Researcher: The surface in question, on the UPF0179 protein Maeo_1037 from Methanococcus aeolicus, consists of a short helical stretch with neighboring loops and strands. The binder is an antibody Fv, numbered sequentially along each chain.

The target sequence is: MDKRITLIGSKIAKTGNEFIYCGVLEECSECRFKKICHDGLIVGKRYRIVSVRSAKHPCIAYGDGVKVIEVEPSNNFTILIESKKALEGLTLSHSDIQCNNILCKYYNLCHSEGMPEKYKIMELHEKIKCPKGNSLIKATVSTIN

The starting heavy and light chains are: VH: QVQLQESGPGLVKPSQTLSLTCTVSGYSISTGYYWHWIRQHPGKGLEWIGSIFHEGDTYYNPSLKSLVTISADTSKNQFSLKLSSVTAADTAVYYCARNYDEGDSPYYMDVWGQGTTVTVSS VL: DIQMTQSPSSVSASVGDRVTITCKASQGIRTYVAWYQQKPGKAPEPLIYDASTLQSGVPSRFSGSGSGTDFTLTISSLQPEDFATYYCQQARSFPPTFGQGTKLEIK

In silico complex, binder last:
């Protein structure tokens, strides 16, 4: 595991939490922490928080400040996929679910960022009630490059 | 009603390619999701061979050492199985099947073909 | 691959009997089990999906139960048309696999 130090908003700085690194914000261009926040992270890559230091530091992007965290890459994550495609152990090609409802409580699971071209289904969970009537199942998937 | 019918040679020589076609009537293969091939050996149970997803992706049983190819021809409403380098161990009744659309898994099968016997013999 | 082991391999029974067939998965598959009936010279036909859901048109004397690794097909009162071979199938993990079958014979 290639562990790295970074900073993240104090409200979400909790061991076990995951996030997608979205790159350097415009507000960070002159920040004294810019290098430690951003060096070594890959835009679009998912990371898991493995430790959190308690001290808060001010940050223009996070109103409640930031905490120093240690992170590692996370290759497993949860998405919604068409239930008719799904069997544990299959490798599927990614296809976007055609839905523009950004207010849907499942939006981020249907439109997960950083999805590889192909993924392996590690575990199938419950089917969900899609407001548009799509037949979807929640799945833990793994990247295979 | 939906019907599936296997066709192809009943006798194939060792080392040759077994080639079977499933003709689907009463239902478009492009409307369905998974189209399966299953075989049943003499005195043994059922073995899933592979499937083709309606958009062309194929999935094969990893335990089969023969080169398996499944393809579809939507203009003829057919999907086909090719099994290369066959041996006597490939002697079986071969079925095609459609996935059951209402269950929690696409690998349940609701409509099966009649089955066709293939013998691999010199 | 998940091994599906059926018991018994065969059973002799009379019309009107209650028959129970079991199927054990080598690892947990929740309720992702189907049951099929196969008569001689015919293709398998679906009976039960998702461990306990009867296929449309299947008589209510058939029932299924179980979760995890242990599954049961029950015929509450055998009819003459029920003498056949029965297969369980797991459909949770790739590749899908079948039990070896249970032959139900007339006594």
């Amino acid at each position: 595991m290639d562990k790295r130090i970074t900073l993240i908003g104090s409200k979400i700085a909790k061991t076990g939490n995951e996030f997608i690194y979205c790159g350097v914000l415009e507000e960070c261009s002159e920040c004294r922490f810019k290098k430690i926040c951003h060096d070594g992270l890959i835009v679009g890559k998912r990371y898991r928080i493995v430790s959190v230091r308690s001290a808060k530091h001010p940050c223009i992007a996070y109103g409640d400040g930031v905490k120093v965290i240690e992170v590692e890459p996370s290759n497993n994550f949860t998405i919604l996929i068409e239930s008719k495609k799904a069997l544990e152990g299959l490798t599927l090609s990614h296809s976007d679910i055609q839905c523009n409802n950004i207010l849907c409580k499942y939006y981020n699971l249907c439109h997960s960022e950083g999805m590889p071209e192909k993924y392996k289904i590690m575990e199938l969970h419950e089917k969900i009630k899609c407001p548009k009537g799509n037949s979807l199942i929640k799945a833990t998937v793994s990247t295979i490059n | 009603q939906v019907q599936l019918q296997e066709s192809g040679p009943g006798l194939v020589k060792p080392s040759q390619t077994l080639s079977l076609t499933c003709t689907v009537s009463g239902y478009s293969i492009s409307t369905g999701y998974y189209w399966h091939w299953i075989r049943q050996h003499p005195g043994k149970g059922l073995e899933w061979i592979g499937s083709i997803f309606h958009e062309g992706d194929t999935y094969y049983n990893p335990s089969l050492k023969s080169l398996v190819t499944i393809s579809a021809d939507t203009s003829k409403n057919q999907f086909s199985l090719k099994l290369s380098s066959v041996t006597a161990a490939d002697t079986a009744v071969y079925y095609c099947a459609r996935n059951y659309d209402e269950g929690d898994s696409p690998y349940y099968m609701d409509v099966w073909g009649q089955g066709t016997t293939v013998t691999v013999s010199s | 691959d998940i091994q599906m082991t059926q018991s018994p391999s065969s059973v002799s029974a009379s019309v009107g009997d209650r028959v129970t067939i079991t199927c054990k998965a080598s690892q947990g598959i929740r309720t992702y089990v189907a049951w099929y009936q196969q008569k001689p010279g015919k293709a398998p036909e679906p009976l039960i999906y998702d461990a306990s859901t009867l296929q449309s048109g299947v008589p209510s004397r058939f029932s299924g139960s179980g979760s995890g690794t242990d599954f049961t097909l029950t015929i509450s009162s055998l009819q003459p048309e029920d003498f056949a071979t029965y297969y369980c199938q797991q459909a949770r993990s790739f590749p899908p696999t079948f039990g070896q079958g249970t032959k139900l014979e007339i006594k």

What kind of evidence do we have?

Modeller: Every structure and outcome here is computed, with binding predicted from a model's rating of the interface and never measured. Each variant is built on and compared with the best design so far, the incumbent.

Researcher: What comes of light p.Arg92His with p.Phe94Ile, both in CDR-L3?

Modeller: The variant fares as poorly by the score as the start, which stays the incumbent. Neither is placed reliably on the target, so there are no contacts to interpret.

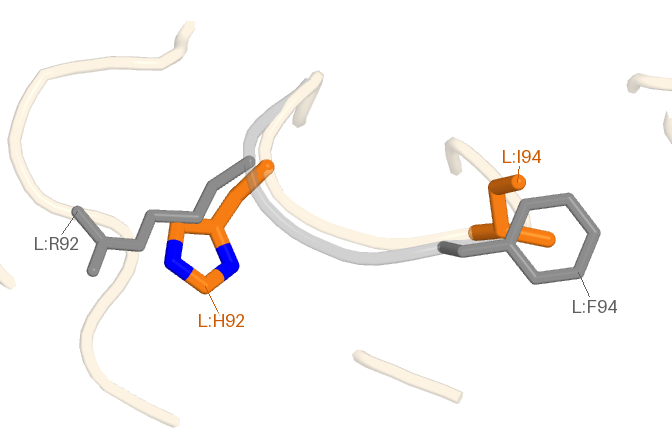
Light p.Arg92His and p.Phe94Ile, with the old binder overlaid on the new pose, old side chains gray and new ones orange; target residues, otherwise blue, are too distant to appear. In every panel, a dashed line is a polar contact in that particular model; a bond that most other predictions lack is treated as absent in the text.

Researcher: And heavy p.Tyr59Val, in CDR-H2?

Modeller: The calculation rates it just as poorly, and it is dropped. Trading the aromatic ring for a small branched side chain leaves the binder's placement uncertain.

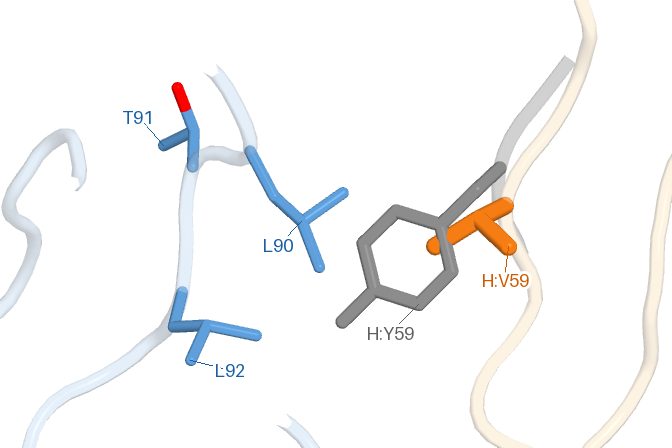
Heavy p.Tyr59Val beside target Leu90, Thr91 and Leu92.

Researcher: What about heavy p.Asn99Asp and p.Ser105Asn, in CDR-H3?

Modeller: The pair is predicted to stabilize the complex greatly and gives a new incumbent. A credible pose now emerges, with heavy Asn105 hydrogen-bonding to target Lys127 and heavy Asp99 grazing target Lys84. An added negative charge plausibly suits this lysine-rich patch, though this variant alone cannot divide the credit.

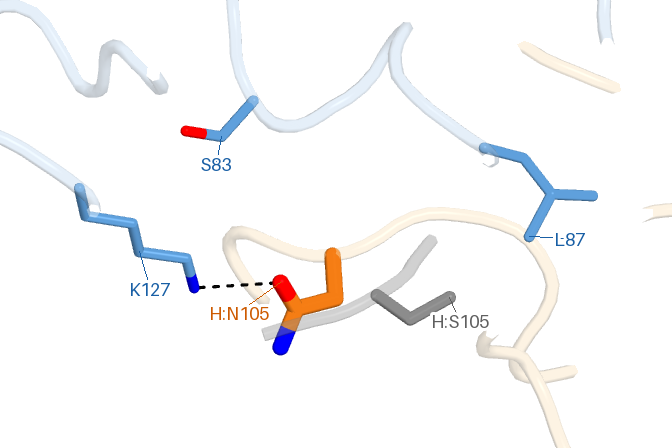
Heavy p.Ser105Asn with target Ser83, Leu87 and Lys127.

Researcher: How do heavy p.Thr31Ser, p.His54Tyr and p.Asn105Ser fare with light p.Asp50Glu?

Modeller: They are about level by the score and are not kept. Serine at heavy 105 still hydrogen-bonds to target Lys127, and the longer acid at light 50, in CDR-L2, reaches that lysine for a salt bridge. Heavy 31 in CDR-H1 and heavy 54 in CDR-H2 have no lasting contact before or after. Heavy Asp57 and Asp104 also gain contacts, yet no net benefit follows.

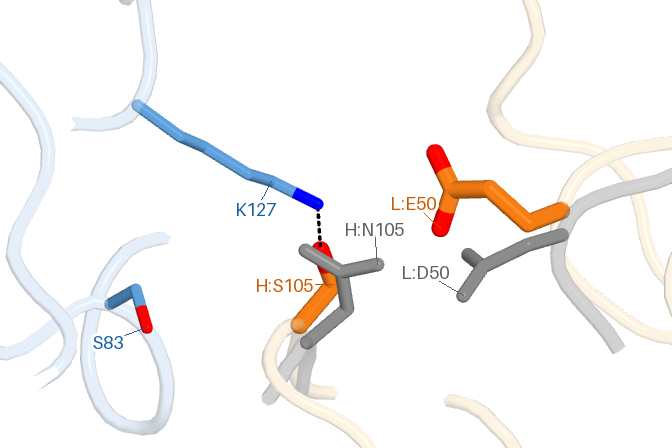
Heavy p.Asn105Ser and light p.Asp50Glu with target Ser83 and Lys127.

Researcher: What happens with heavy p.Tyr33Glu in CDR-H1 and light p.Arg30His in CDR-L1?

Modeller: The calculation strongly disfavors them, so the incumbent stands. Heavy Tyr33 hydrogen-bonds to target Glu82 and lies against Glu82, Lys84 and Lys85, whereas glutamate engages only Lys84, through packing and a salt bridge. Light Arg30 hydrogen-bonds to the backbone of target Leu124 and His125, which the shorter histidine fails to hold. Heavy Tyr34 also loses its packing against target Lys85 and Leu90, and heavy Asp57 its bond to target Ser93. One salt bridge apparently cannot repay all that, but either change could be responsible.

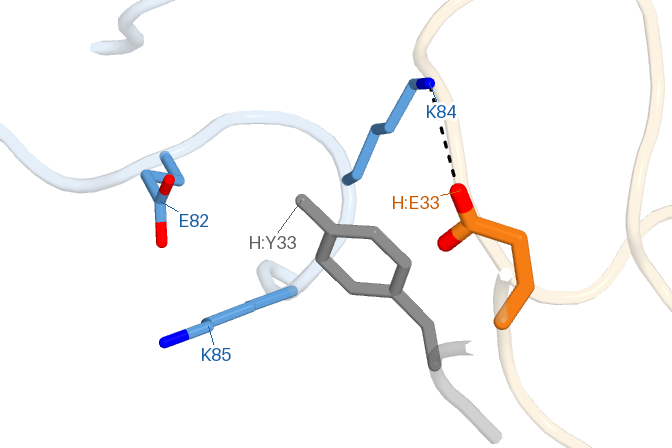
Heavy p.Tyr33Glu with target Glu82, Lys84 and Lys85.

Researcher: Suppose heavy p.Lys65Glu, in the framework, accompanies heavy p.Asn105Ser?

Modeller: Predicted stability is about the same, and neither is retained. Heavy 65 has no persistent contact with either charge, and heavy Ser105 preserves the bond to target Lys127. Since restoring this serine is tolerated in two settings, I infer that heavy Asp99 matters more to the earlier gain.

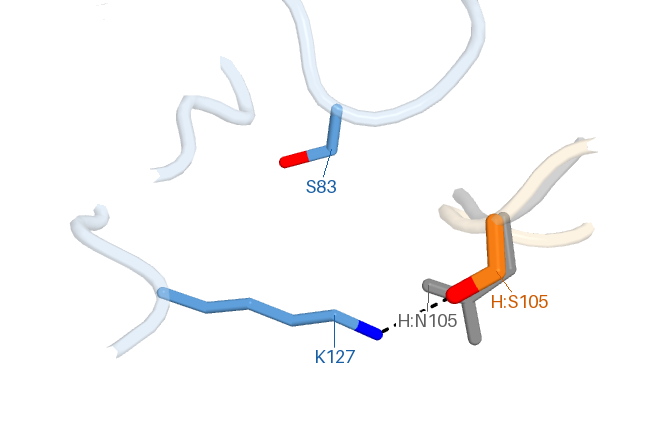
Heavy p.Asn105Ser beside target Ser83 and Lys127.

Researcher: And heavy p.His54Tyr alone?

Modeller: The calculation has no real preference, so histidine stays. Neither ring settles against the target, and a new bond from nearby heavy Asp57 to the backbone of target Ser93 brings no evident advantage.

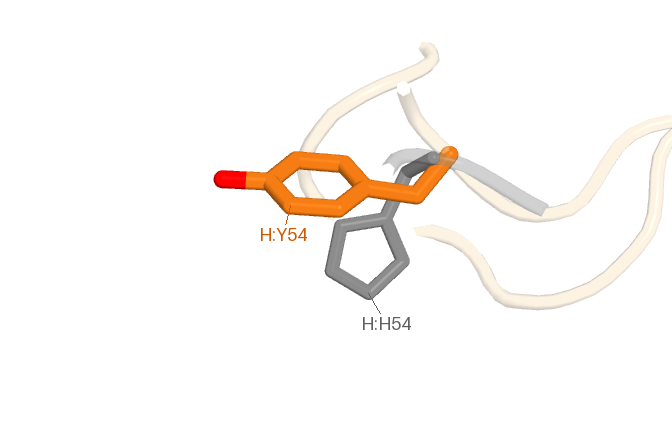
Heavy p.His54Tyr, with no target residue near enough to draw.

Researcher: What of heavy p.Thr31Ser, p.Tyr100Trp and p.Asn105His, plus light p.Asp50Tyr?

Modeller: This variant is slightly superior by the score, and all four changes carry forward. In CDR-H3, heavy 100 goes from a backbone hydrogen bond with target Lys84 to a glancing contact. Heavy 105 gives up its bond to target Lys127 and instead skims Ser83, Lys84, Ala86, Leu87 and Leu124. Light Tyr50 just reaches target Lys127, while heavy 31 remains unengaged. Light Arg30 loses its bond to target His125, and light Arg92 its backbone bond to target Glu88. Larger rings may fill space better, but the contacts do not explain the gain.

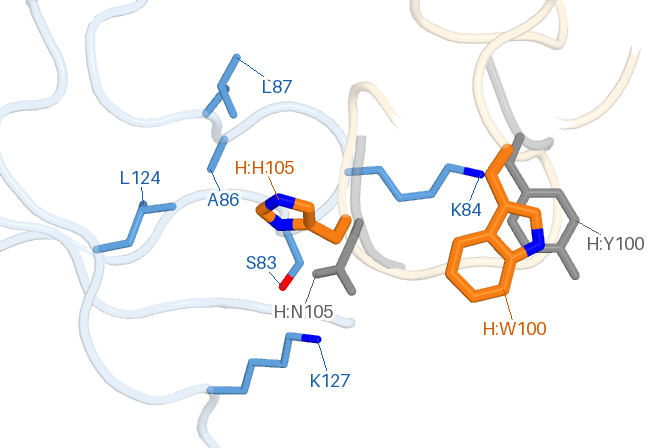
Heavy p.Asn105His and p.Tyr100Trp with target Ser83, Lys84, Ala86, Leu87, Leu124 and Lys127.

Researcher: How does heavy p.His54Tyr do alongside light p.Tyr50Glu?

Modeller: It roughly ties by the score, leaving the incumbent in place. Heavy 54 again finds no partner, and light 50 loses its faint contact with target Lys127. The salt bridge that glutamate makes in the earlier variant is absent, so it seems to depend on the surrounding residues.

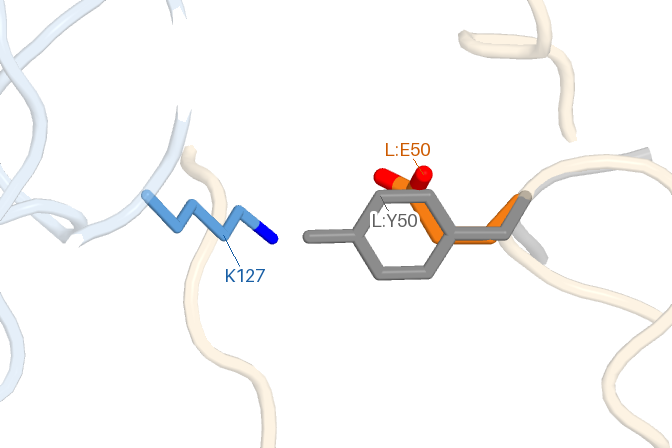
Light p.Tyr50Glu and target Lys127.

Researcher: Consider heavy p.Asp57Ser and p.Tyr59Ser in CDR-H2, with p.Trp100Glu and p.Asp104Met in CDR-H3.

Modeller: Together they are predicted to destabilize the complex severely, and they are discarded. Heavy Tyr59 rests on target Leu90 and hydrogen-bonds to the backbone of Thr91, while serine scarcely reaches either. Heavy Met104 packs against target Lys127 and Ser135 but cannot replace aspartate's salt bridge to that lysine. Heavy Ser57 keeps the bond to target Ser93, and heavy Glu100 and Asp99 both gain salt bridges to target Lys84.

However, heavy Asp101 loses its bond to target Lys84, heavy Tyr107 its packing with target Leu90, and light Arg30 its bond to target Leu124. Uncovering Leu90 and unpairing Lys127 are plausible causes, though no change is isolated.

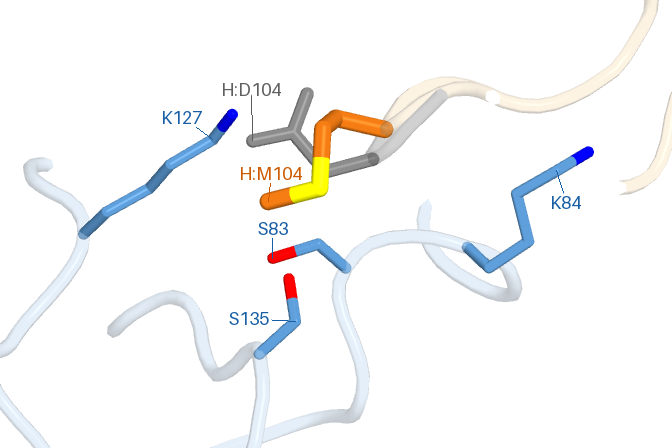
Heavy p.Asp104Met with target Ser83, Lys84, Lys127 and Ser135.

Researcher: What if heavy p.His54Tyr is paired with light p.Tyr32Trp, in CDR-L1?

Modeller: The pair is neither favored nor disfavored to any clear degree, and is not adopted. Light Tyr32 only brushes target Ile137, whereas the broader tryptophan packs against target Leu124, and light Arg30 recovers its bond to target His125. Heavy 54 still has no stable contact. An indole suits a leucine surface chemically, but that yields no clear gain here.

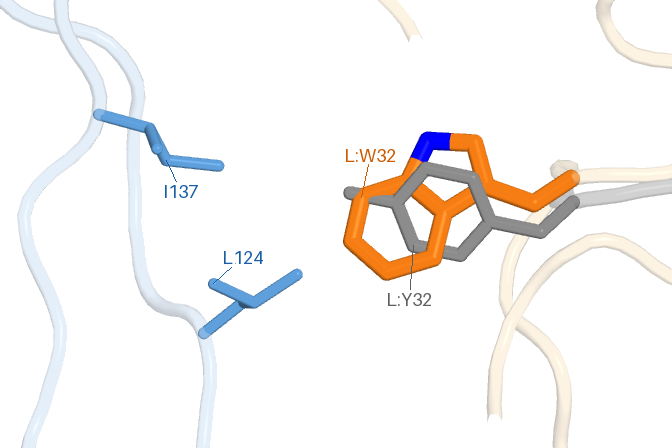
Light p.Tyr32Trp with target Leu124 and Ile137.

Researcher: And heavy p.Ile29Phe and p.His54Tyr with light p.Tyr32Trp, p.Val33Leu and p.Thr53Arg?

Modeller: Slightly favored by the calculation, this variant becomes the incumbent with all five changes. Light Trp32 again meets target Leu124, and light Arg30 again bonds to target His125. What differs from the preceding variant is heavy Phe29 in CDR-H1, light Leu33 in CDR-L1 and light Arg53 in CDR-L2, positions with no sustained target contact before or after. They may help shape the loops, but the contacts leave the gain unexplained.

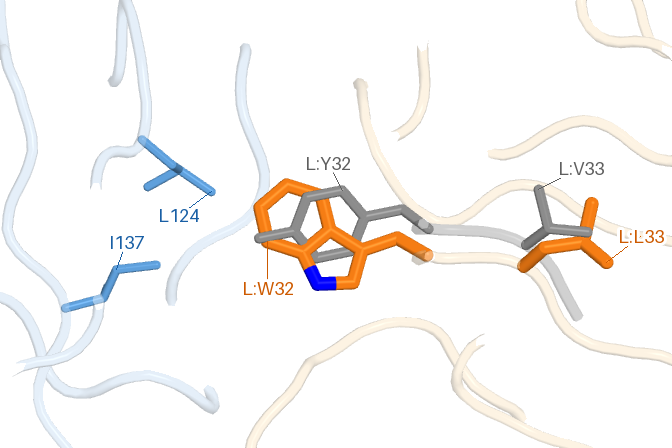
Light p.Tyr32Trp and p.Val33Leu with target Leu124 and Ile137.

Researcher: What do light p.Thr31Asp, p.Tyr50Glu and p.Arg53Glu do?

Modeller: They leave predicted stability essentially unchanged and are set aside. Light Glu50 meets target Lys127 as marginally as tyrosine does, while light 31, in CDR-L1, and light 53 stay unengaged. Light Trp32 and Ser93 gain packing with target Ile137 and Glu88 respectively, and light Arg30 loses its bond to target Leu124. Extra negative charge at the rim seems to offer little.

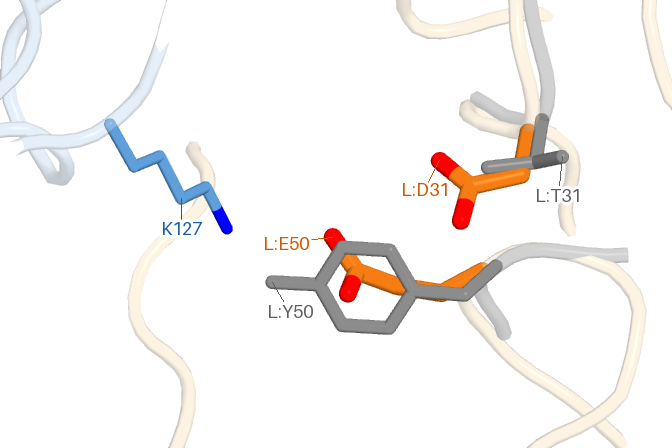
Light p.Tyr50Glu and p.Thr31Asp with target Lys127.

Researcher: How about light p.Tyr50Asp by itself?

Modeller: By the score it is about equal, so tyrosine remains. The slight contact with target Lys127 disappears, and light Trp32 picks up packing against target Ile137. Light 50 appears to accept a ring or an acid alike.

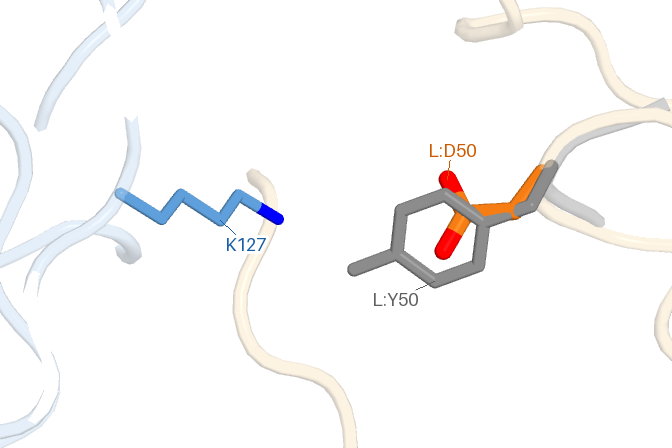
Light p.Tyr50Asp and target Lys127.

Researcher: And heavy p.Tyr108Ala, in CDR-H3, with light p.Arg53Thr?

Modeller: The calculation hardly distinguishes this from the incumbent, which stays. Neither position holds the target before or after, which may be why smaller side chains are tolerated. Elsewhere, heavy Asp57 gains a bond to the backbone of target Ser93 and light Trp32 packs against target Ile137, while light Arg30 releases target Leu124.

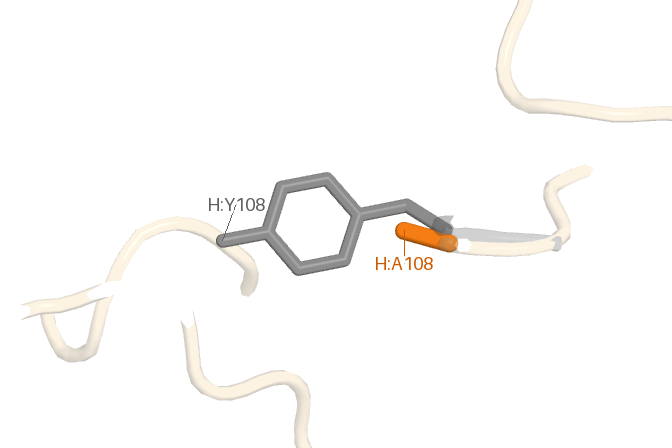
Heavy p.Tyr108Ala, with no target residue within drawing distance.

Researcher: Which design is best overall?

Modeller: The one that differs from the start by heavy p.Ile29Phe, p.Thr31Ser, p.His54Tyr, p.Asn99Asp, p.Tyr100Trp and p.Ser105His, and light p.Tyr32Trp, p.Val33Leu, p.Asp50Tyr and p.Thr53Arg. It is far superior to the start by the score, and its interface is predicted with moderate confidence.

Its sequence is: VH: QVQLQESGPGLVKPSQTLSLTCTVSGYSFSSGYYWHWIRQHPGKGLEWIGSIFYEGDTYYNPSLKSLVTISADTSKNQFSLKLSSVTAADTAVYYCARDWDEGDHPYYMDVWGQGTTVTVSS VL: DIQMTQSPSSVSASVGDRVTITCKASQGIRTWLAWYQQKPGKAPEPLIYYASRLQSGVPSRFSGSGSGTDFTLTISSLQPEDFATYYCQQARSFPPTFGQGTKLEIK

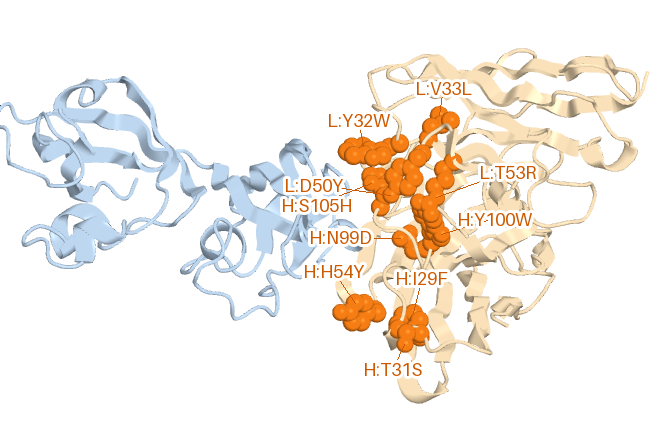
The whole final complex, with the target pale blue, the binder pale orange and side chains that differ from the start as orange spheres.

Researcher: So what does this target want from a binder?

Modeller: The predictions favor rings over its hydrophobic surfaces. Heavy Tyr33, Tyr34 and Phe53 gather around target Lys85, and heavy Pro106 covers target Lys84, Ala86 and Leu87. Heavy Tyr34, Tyr59 and Tyr107 join light Phe94 around target Leu90.

They also favor well-placed polar partners: an acid at heavy 99 near target Lys84, heavy Asp101 in a backbone hydrogen bond with that lysine, heavy Asp104 paired with target Lys127, and heavy Asp57 bonded to target Ser93. Light Arg92 pairs with target Glu88, and light Arg30 reaches the backbone of target Leu124 and His125. Most of these roles are inferred from contacts and grouped changes.

Heavy 54 and 105 and light 32 and 50 appear tolerant. What the predictions argue against is sacrificing the aromatic packing at heavy 33 or 59, or the charged side chains at heavy 104 or light 30. Both strongly disfavored variants make such losses, and new salt bridges to target Lys84 rescue neither.